Client: My target is a DUF4158 domain-containing protein from Actinomycetes.

Target sequence: MARVLDEDELVGNWTLVGDELDQLSGRRGATKLGFALLLRFYALNGRFPTGRAELPDQAVGYVARLVDVPRLRAGAV

Starting minibinder: QNEDLSEEEKETIANYKAYKVFMAILKSDEKEAIKIIKSLNKRARKVLKRPLEFLREERDPADKEYNKMLEKLLSLL

A model of the two together, with the target as the first chain:
């Protein structure tokens, strides 16, 4: 019996909001993903997860796609 | 013993202090992160340890300055 987040839940709870994207812009790769997940989990729960098991796989996948947008070289022109 | 705080209130405060360390790390403000960590009580140190371990596991190996800071902060807990 899998627990599946619907799209509204996924987008509503796990999209980086406000200045969060700007705050993460100096990070890359797995570091950026880790920060984003903890930032969103804390925003939702007022605490940090006790381990990876508390992070739904769908949320990890969704956030990974959001933060894996490549940072282009300055002046990509 | 000026304990007017419930266990839940103590936990909320501990999580907020851990969040402040998390934000200092995100800003690469190692001095601020160390300052806060040295002021933490046992409850807050316990709360902070798992999220820092998570960040270490999810780190980008190429981010050498970040990785050095993270190991230093973990050594203080």
């Amino acid at each position: 019996m899998a627990r599946v987040l619907d799209e509204d839940e996924l987008v509503g709870n796990w999209t980086l909001v406000g200045d969060e994207l700007d705050q993460l812009s100096g990070r890359r790769g797995a570091t950026k993903l880790g920060f984003a997940l903890l930032l969103r989990f804390y925003a939702l729960n007022g605490r940090f997860p006790t381990g990876r098991a508390e992070l739904p796989d769908q949320a990890v996948g969704y956030v990974a796609r959001l933060v894996d947008v490549p940072r282009l070289r300055a002046g990509a022109v | 013993q000026n304990e007017d705080l419930s266990e839940e209130e103590k936990e909320t405060i501990a999580n907020y202090k851990a969040y402040k360390v998390f934000m200092a790390i995100l800003k690469s403000d190692e001095k601020e992160a160390i300052k806060i960590i040295k002021s933490l009580n046992k409850r807050a140190r316990k709360v902070l340890k798992r999220p820092l371990e998570f960040l270490r596991e999810e780190r980008d190996p190429a981010d050498k300055e970040y990785n050095k800071m993270l190991e230093k902060l973990l050594s203080l807990l």

Consultant: All structures and binding effects here are computational predictions, with no experimental measurements behind them.

Client: Binder Phe22 rests against target Phe35, Leu38, Leu39 and Phe48. Binder Leu26 touches target Gln23, Leu24 and Phe35, with a backbone hydrogen bond to Arg27. Is F22M/L26H a gain-of-affinity pair?

Consultant: No, it reduces predicted affinity. Met22 keeps only target Leu38 and Phe48, while His26 touches target Gln23, Phe35 and Leu39 and lacks the hydrogen bond. Poorer coverage of this hydrophobic surface is the likely cost. The start remains the baseline.

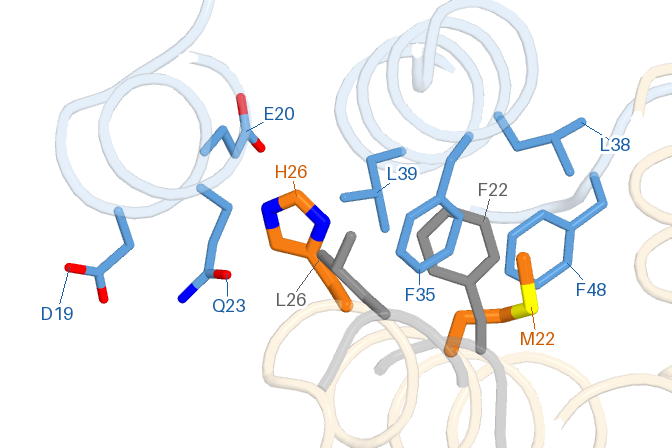
F22M/L26H near target Gln23, Phe35, Leu38 and Phe48, with old side chains gray, new ones orange and target residues blue. Dashes in these pictures mark polar contacts in a single prediction; a bond that most other predictions lack is treated as absent in the text.

Client: Binder Glu58 shares a backbone-to-backbone hydrogen bond with target Thr31, and Asp63, in a binder loop, grazes target Arg27. How's binding affected by E58M/D63E?

Consultant: Positively, by prediction. Met58 keeps that bond and adds packing against target Leu33 and Gly34. Glu63 reaches target Thr31, forms a salt bridge with Arg27 and bonds to Arg28's backbone, although binder Ile25 and Leu26 lose their backbone bonds to target Arg27. Nonpolar packing and a longer acid could each help. Both join the baseline.

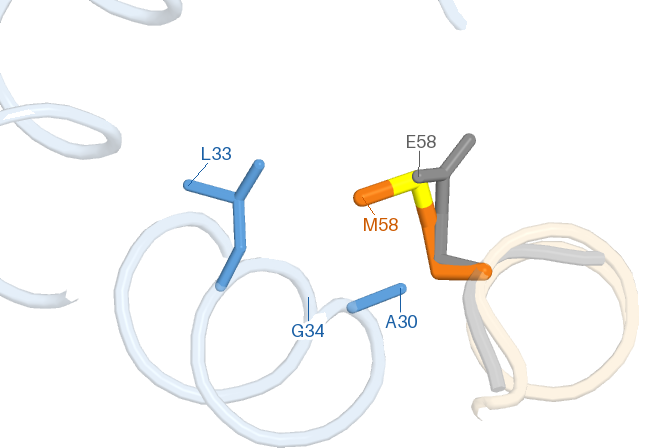
E58M beside target Ala30, Leu33 and Gly34.

Client: Binder Asn15, in helix 1, touches target Arg47, and Glu63 has the contacts you just described. Does the binder bind better with N15I/E63Y?

Consultant: No, it is predicted to bind worse. Ile15 adds target Tyr42, and Tyr63 keeps target Thr31 and the Arg28 backbone bond but leaves Arg27. Binder Ala18 also comes off target Phe48. Lost packing there may matter, but neither change is isolated.

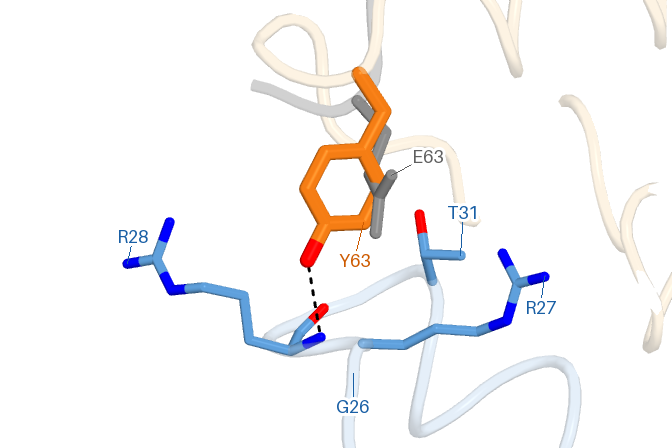
E63Y with target Arg27, Arg28 and Thr31.

Client: Binder Tyr19 lies against target Tyr42 and Phe48, while Glu63 bridges to target Arg27. Is complex formation favoured or disfavoured by Y19V/E63L?

Consultant: Strongly disfavoured, as modelled. Val19 still meets both rings, Leu63 only brushes target Thr31, and binder Phe22 loses target Leu39. Valine is short and branches at its beta carbon, so it may cover the rings and support the helix less well. Leu63 could also contribute.

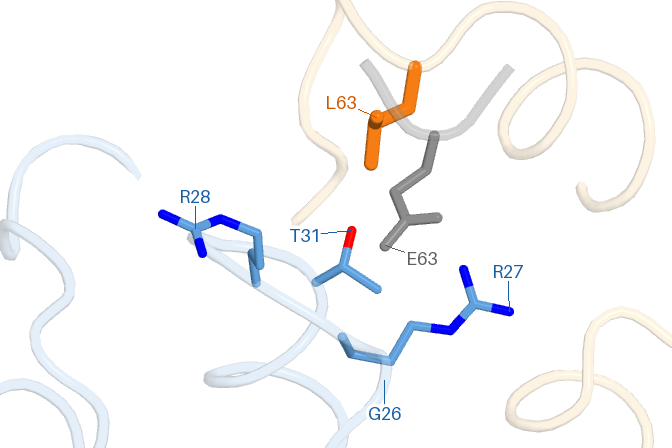
E63L near target Arg27, Arg28 and Thr31.

Client: Binder Leu26 now contacts target Gln23, Leu24, Arg27 and Phe35, and Met58 covers target Leu33 and Gly34. Would I regret ordering L26E/M58Y?

Consultant: Probably; predicted binding gets worse. Tyr58 adds target Leu37, but Glu26 retains only target Leu24 and Phe35, and binder Phe22 loses target Phe35 and Leu39. A charge against hydrophobic residues plausibly outweighs the added packing.

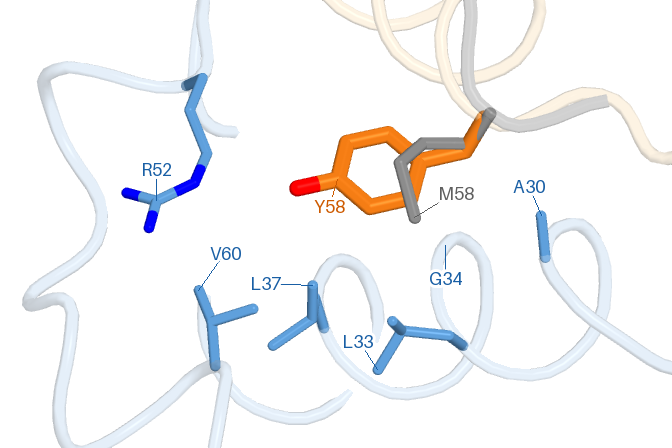
M58Y among target Ala30, Leu33, Gly34 and Leu37.

Client: Starting from those same Leu26 and Met58 contacts, does L26F/M58N gain affinity?

Consultant: No, computed affinity falls. Phe26 loses target Arg27, and Asn58 keeps only the backbone bond to target Thr31. A short polar side chain probably cannot replace methionine's packing, though the bulkier Phe26 may share the blame.

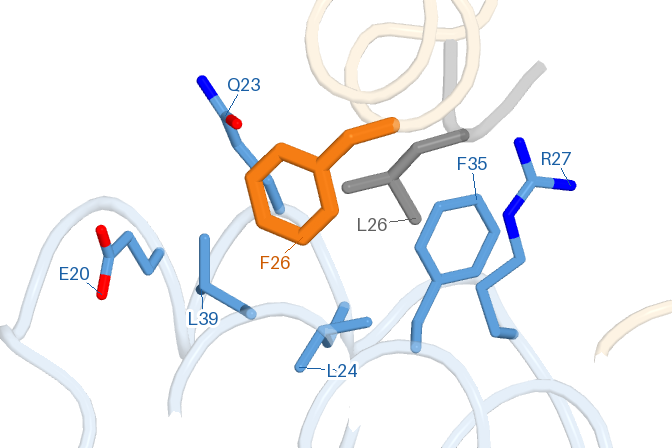
L26F beside target Gln23, Leu24, Arg27 and Phe35.

Client: Binder Phe54, in helix 3, sits against target Gly34, Leu38 and Leu55. Binder Glu63 meets target Arg27, Arg28 and Thr31. How's binding affected by F54M/E63Q?

Consultant: Negatively, the predictions say. Met54 leaves target Gly34 and picks up Pro49 and Gly51. Gln63 hydrogen-bonds to target Thr31 and Arg28's backbone, without the salt bridge. Binder Met58 loses target Thr31 and Leu33, suggesting that the ring helps seat helix 3.

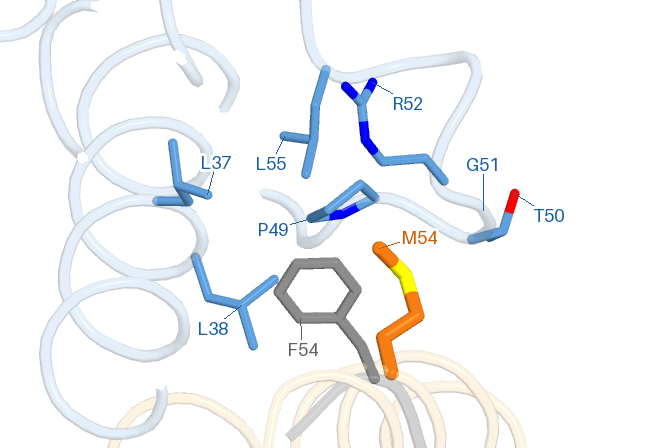
F54M with target Leu38, Pro49, Gly51 and Leu55.

Client: Binder Arg50 skims target Pro49 and Thr50, and Leu26 spans target Gln23, Leu24, Arg27 and Phe35. Is binding better with L26F/R50M?

Consultant: No, it is modelled as worse. Met50 settles against target Pro49, Thr50 and Gly51, but Phe26 again loses target Arg27. Both Phe26 variants fall behind, which hints that leucine's shape fits better.

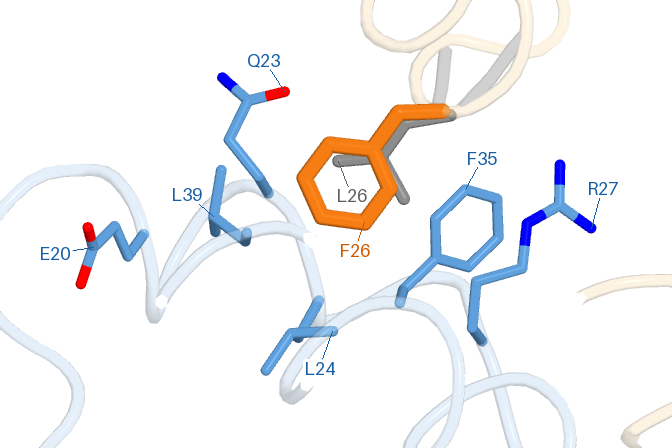
L26F near target Gln23, Leu24, Arg27 and Phe35.

Client: Binder Phe22 covers target Phe35, Leu38, Leu39 and Phe48, and Ile25 also touches target Phe35. Does F22R/I25L favour or disfavour the complex?

Consultant: It heavily disfavours it in the predictions. Arg22 touches only target Phe48, and Leu25 makes no lasting contact. Trading an aromatic ring for a charge probably leaves much of the hydrophobic patch uncovered.

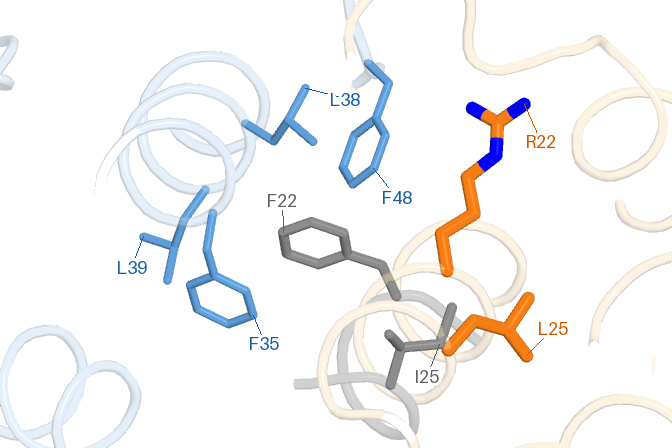
F22R/I25L with target Phe35, Leu38, Leu39 and Phe48.

Client: Binder Pro51, in helix 3, touches target Phe48, and Glu63 still pairs with target Arg27. Is P51V/E63T something I'd regret ordering?

Consultant: No, it improves predicted binding. Val51 keeps target Phe48, while Thr63 merely grazes target Thr31, so the salt bridge appears dispensable. Binder Ile25 and Leu26 regain their backbone bonds to target Arg27, and binder Asn15 bonds to target Phe48's backbone. Those bonds may help, as may replacing proline, which strains helices. This becomes the baseline.

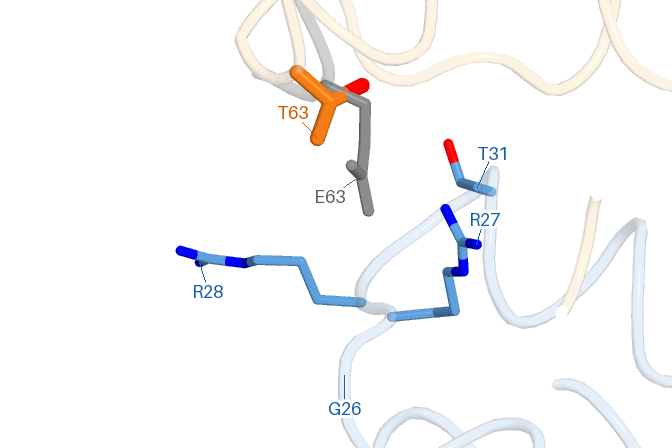
E63T beside target Arg27, Arg28 and Thr31.

Client: Binder Leu55 nestles against target Gly34, Phe35 and Leu38, and Asp60's backbone bonds to target Thr31. Is L55E/D60A a gain in affinity?

Consultant: No, expected affinity drops sharply. Glu55 retains only target Phe35, bonding to its backbone, and Ala60 touches target Ala30 instead of Thr31. Burying a carboxylate is probably costly, and the lost loop bond may add to that.

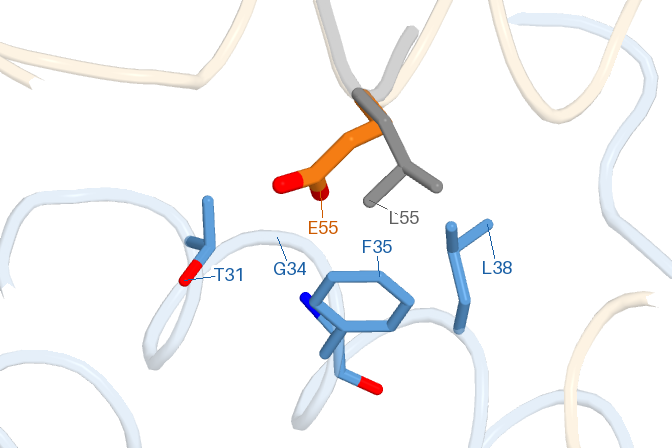
L55E among target Thr31, Gly34, Phe35 and Leu38.

Client: Binder Gln1 has no stable target contact. Ile25 touches target Phe35 and bonds through its backbone to target Arg27. How's binding affected by Q1S/I25V?

Consultant: Positively, as computed, and both changes enter the baseline. Ser1 stays off the interface, Val25 keeps the same partners, and binder Tyr66 gains packing against target Arg27. The smaller valine may let its neighbours settle, but the contacts explain little.

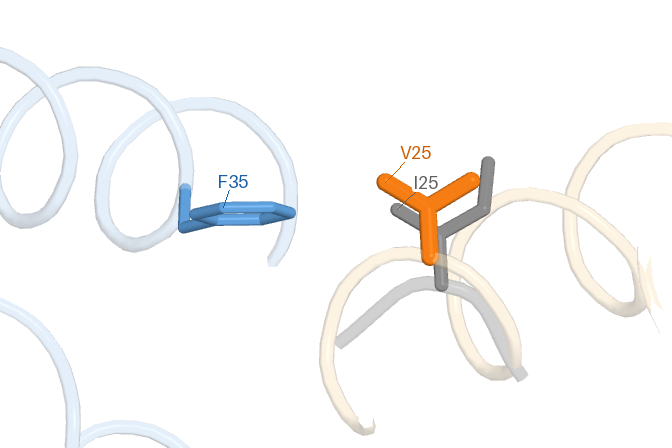
I25V next to target Phe35.

Client: Binder Tyr19 meets target Tyr42 and Phe48, and Val25 meets target Arg27 and Phe35. Does the binder bind better with Y19I/V25E?

Consultant: No, far worse, by prediction. Both positions keep their partners, but binder Met58 loses its bond to target Thr31 and binder Tyr66 leaves target Arg27. Plausible causes are another beta-branched residue at 19 and a charge beside target Phe35.

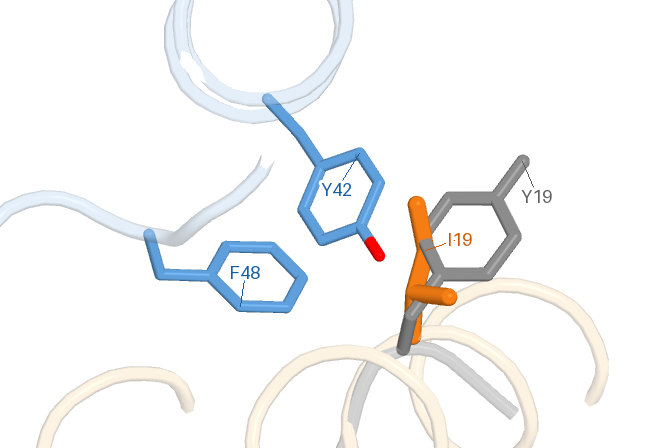
Y19I with target Tyr42 and Phe48.

Client: With binder Tyr19 on those same rings and binder Lys27 just brushing target Arg27, is complex formation favoured or disfavoured by Y19R/K27R?

Consultant: Neither; predicted formation is about the same, so the baseline stays. Arg19 contacts both rings, and the binder's new Arg27 remains peripheral. Arginine's long chain and flat charged end can lie against aromatics, which may let it stand in for tyrosine.

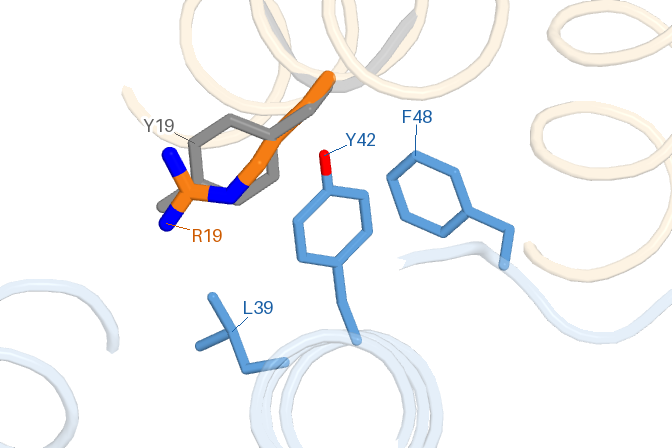
Y19R near target Leu39, Tyr42 and Phe48.

Client: Binder Met23 touches target Gln23, and binder Ser28 hydrogen-bonds to target Arg27. Would I regret ordering M23K/S28D?

Consultant: Not really; modelled binding is essentially unchanged. Lys23 hydrogen-bonds to target Gln23, and Asp28 forms a salt bridge with target Arg27. These replace existing interactions and compete with water, so the net gain is probably negligible. Neither is carried forward.

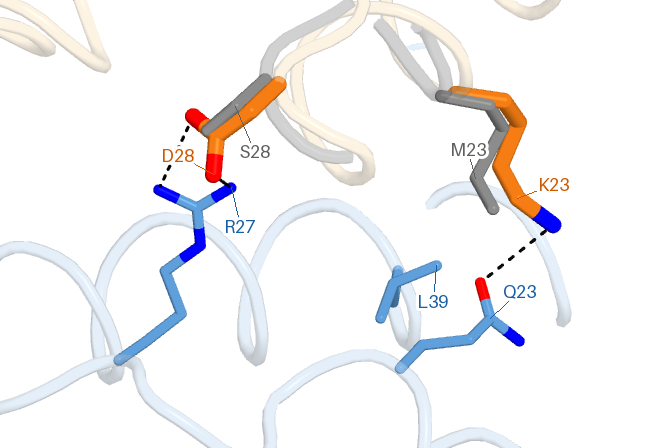
M23K/S28D beside target Gln23, Arg27 and Leu39.

Client: Binder Phe22 spans target Phe35, Leu38, Leu39 and Phe48, and binder Leu55 meets target Gly34, Phe35 and Leu38. Does F22V/L55I raise affinity?

Consultant: No, it lowers predicted affinity. Val22 misses target Leu38 and Leu39, Ile55 misses target Gly34, and binder Val25 loses its bond to target Arg27. Both replacements are hydrophobic, so size and shape seem to matter too.

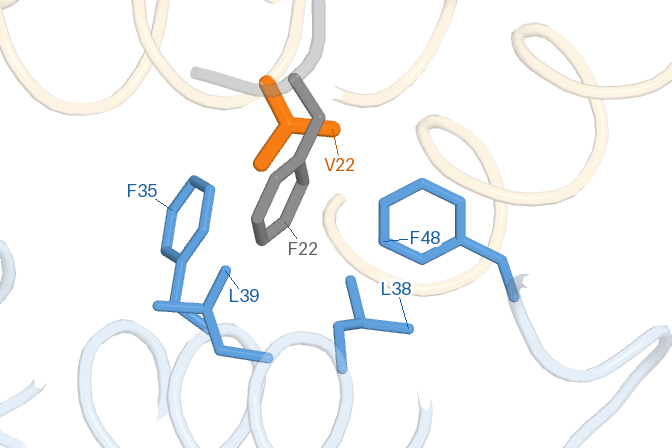
F22V with target Phe35, Leu38, Leu39 and Phe48.

Client: Binder Phe22 has those same partners, and Phe54 lies on target Gly34, Leu38 and Leu55. How's binding affected by F22K/F54Y?

Consultant: Very negatively, in the predictions. No reliable bound arrangement emerges, so new contacts cannot be described. Lysine on the hydrophobic patch is a likely cause, echoing Arg22, but tyrosine's added hydroxyl cannot be cleared.

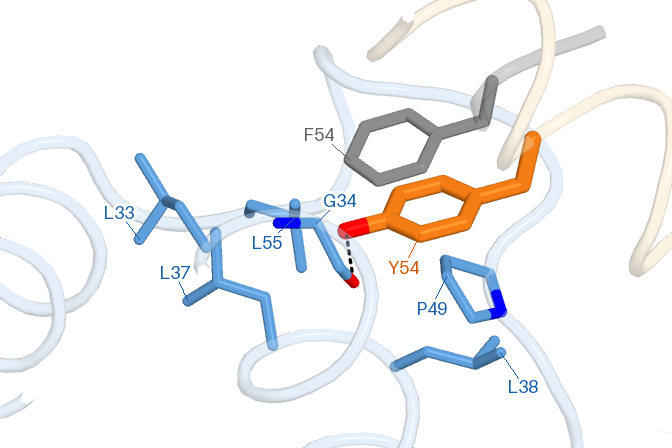
F54Y near target Gly34, Leu37, Leu38 and Leu55.

Client: Binder Asn15 touches target Arg47 and bonds to Phe48's backbone, while binder Arg59 skims target Ala30 and Thr31. Is binding better with N15L/R59N?

Consultant: No, it is expected to be worse. Asn59 stays marginal, Leu15 only grazes target Tyr42, and binder Ala18 loses target Phe48. Leucine's side chain cannot hydrogen-bond, which probably loosens the hold on this target loop.

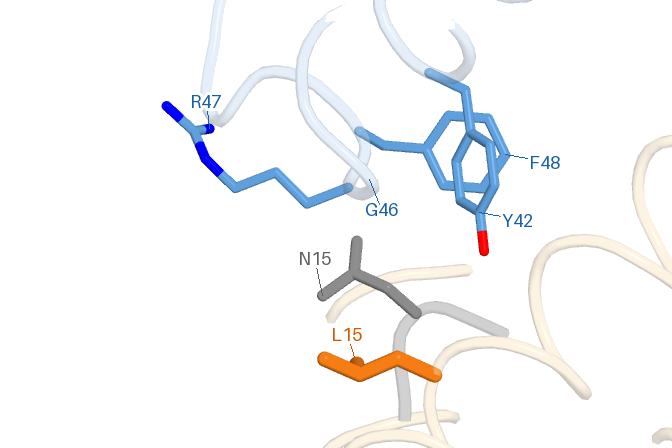
N15L among target Tyr42, Gly46, Arg47 and Phe48.

Client: Binder Tyr66, in helix 4, rests on target Arg27, Thr31 and Phe35, and Tyr19 on target Tyr42 and Phe48. Is the complex favoured or disfavoured by Y19E/Y66E?

Consultant: Disfavoured, as computed. Glu19 still touches both rings, while Glu66 forms a salt bridge with target Arg27 but loses Thr31 and Phe35. The charge pair apparently does not repay the lost aromatic packing.

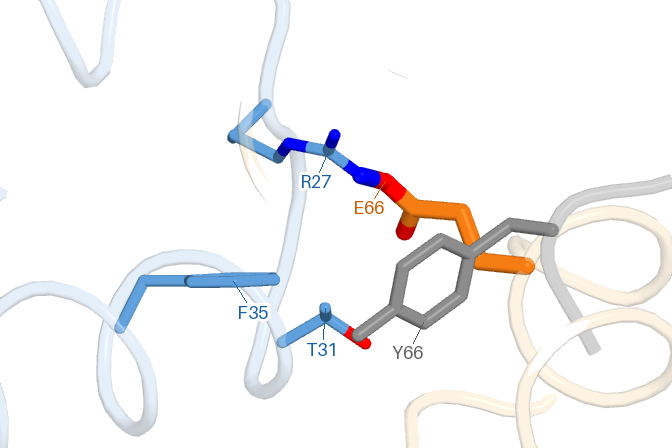
Y66E beside target Arg27, Thr31 and Phe35.

Client: Which variant comes out best overall?

Consultant: The baseline carrying Q1S/I25V/P51V/E58M/D63T. It is predicted to bind far better than the start, with a confidently modelled interface.

Final sequence: SNEDLSEEEKETIANYKAYKVFMAVLKSDEKEAIKIIKSLNKRARKVLKRVLEFLREMRDPATKEYNKMLEKLLSLL

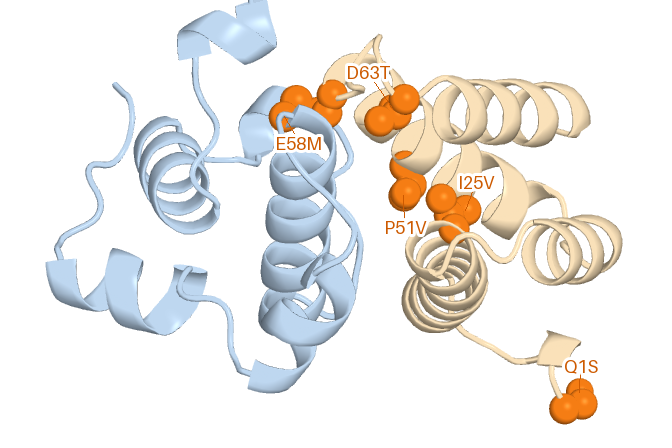
The whole final complex, with the target pale blue, the binder pale orange and side chains that differ from the start as orange spheres.

Client: What does this target want from a binder?

Consultant: The predictions favour close hydrophobic coverage of target Gly34, Phe35, Leu38, Leu39 and Phe48. On the binder, that means phenylalanine at 22 and 54, leucine at 26 and 55, valine at 25 and 51, methionine at 58 and tyrosine at 66. Position 19 suits a long side chain with a flat end, tyrosine or arginine, against target Tyr42 and Phe48.

Around that core, they favour polar anchors: binder Asn15 to target Phe48's backbone, binder Ser28 and the backbone at 25 and 26 to target Arg27, the binder backbone at 58 and 60 to target Thr31, and binder Asp60 to target Arg28.

Because the changes come in pairs, each preference is an inference. Still, the predictions argue against charges at binder positions 22, 25, 26 and 55, smaller residues at 22, rings at 26, beta branching at 19, nonpolar replacements at 15, and giving up hydrophobic packing to gain a salt bridge.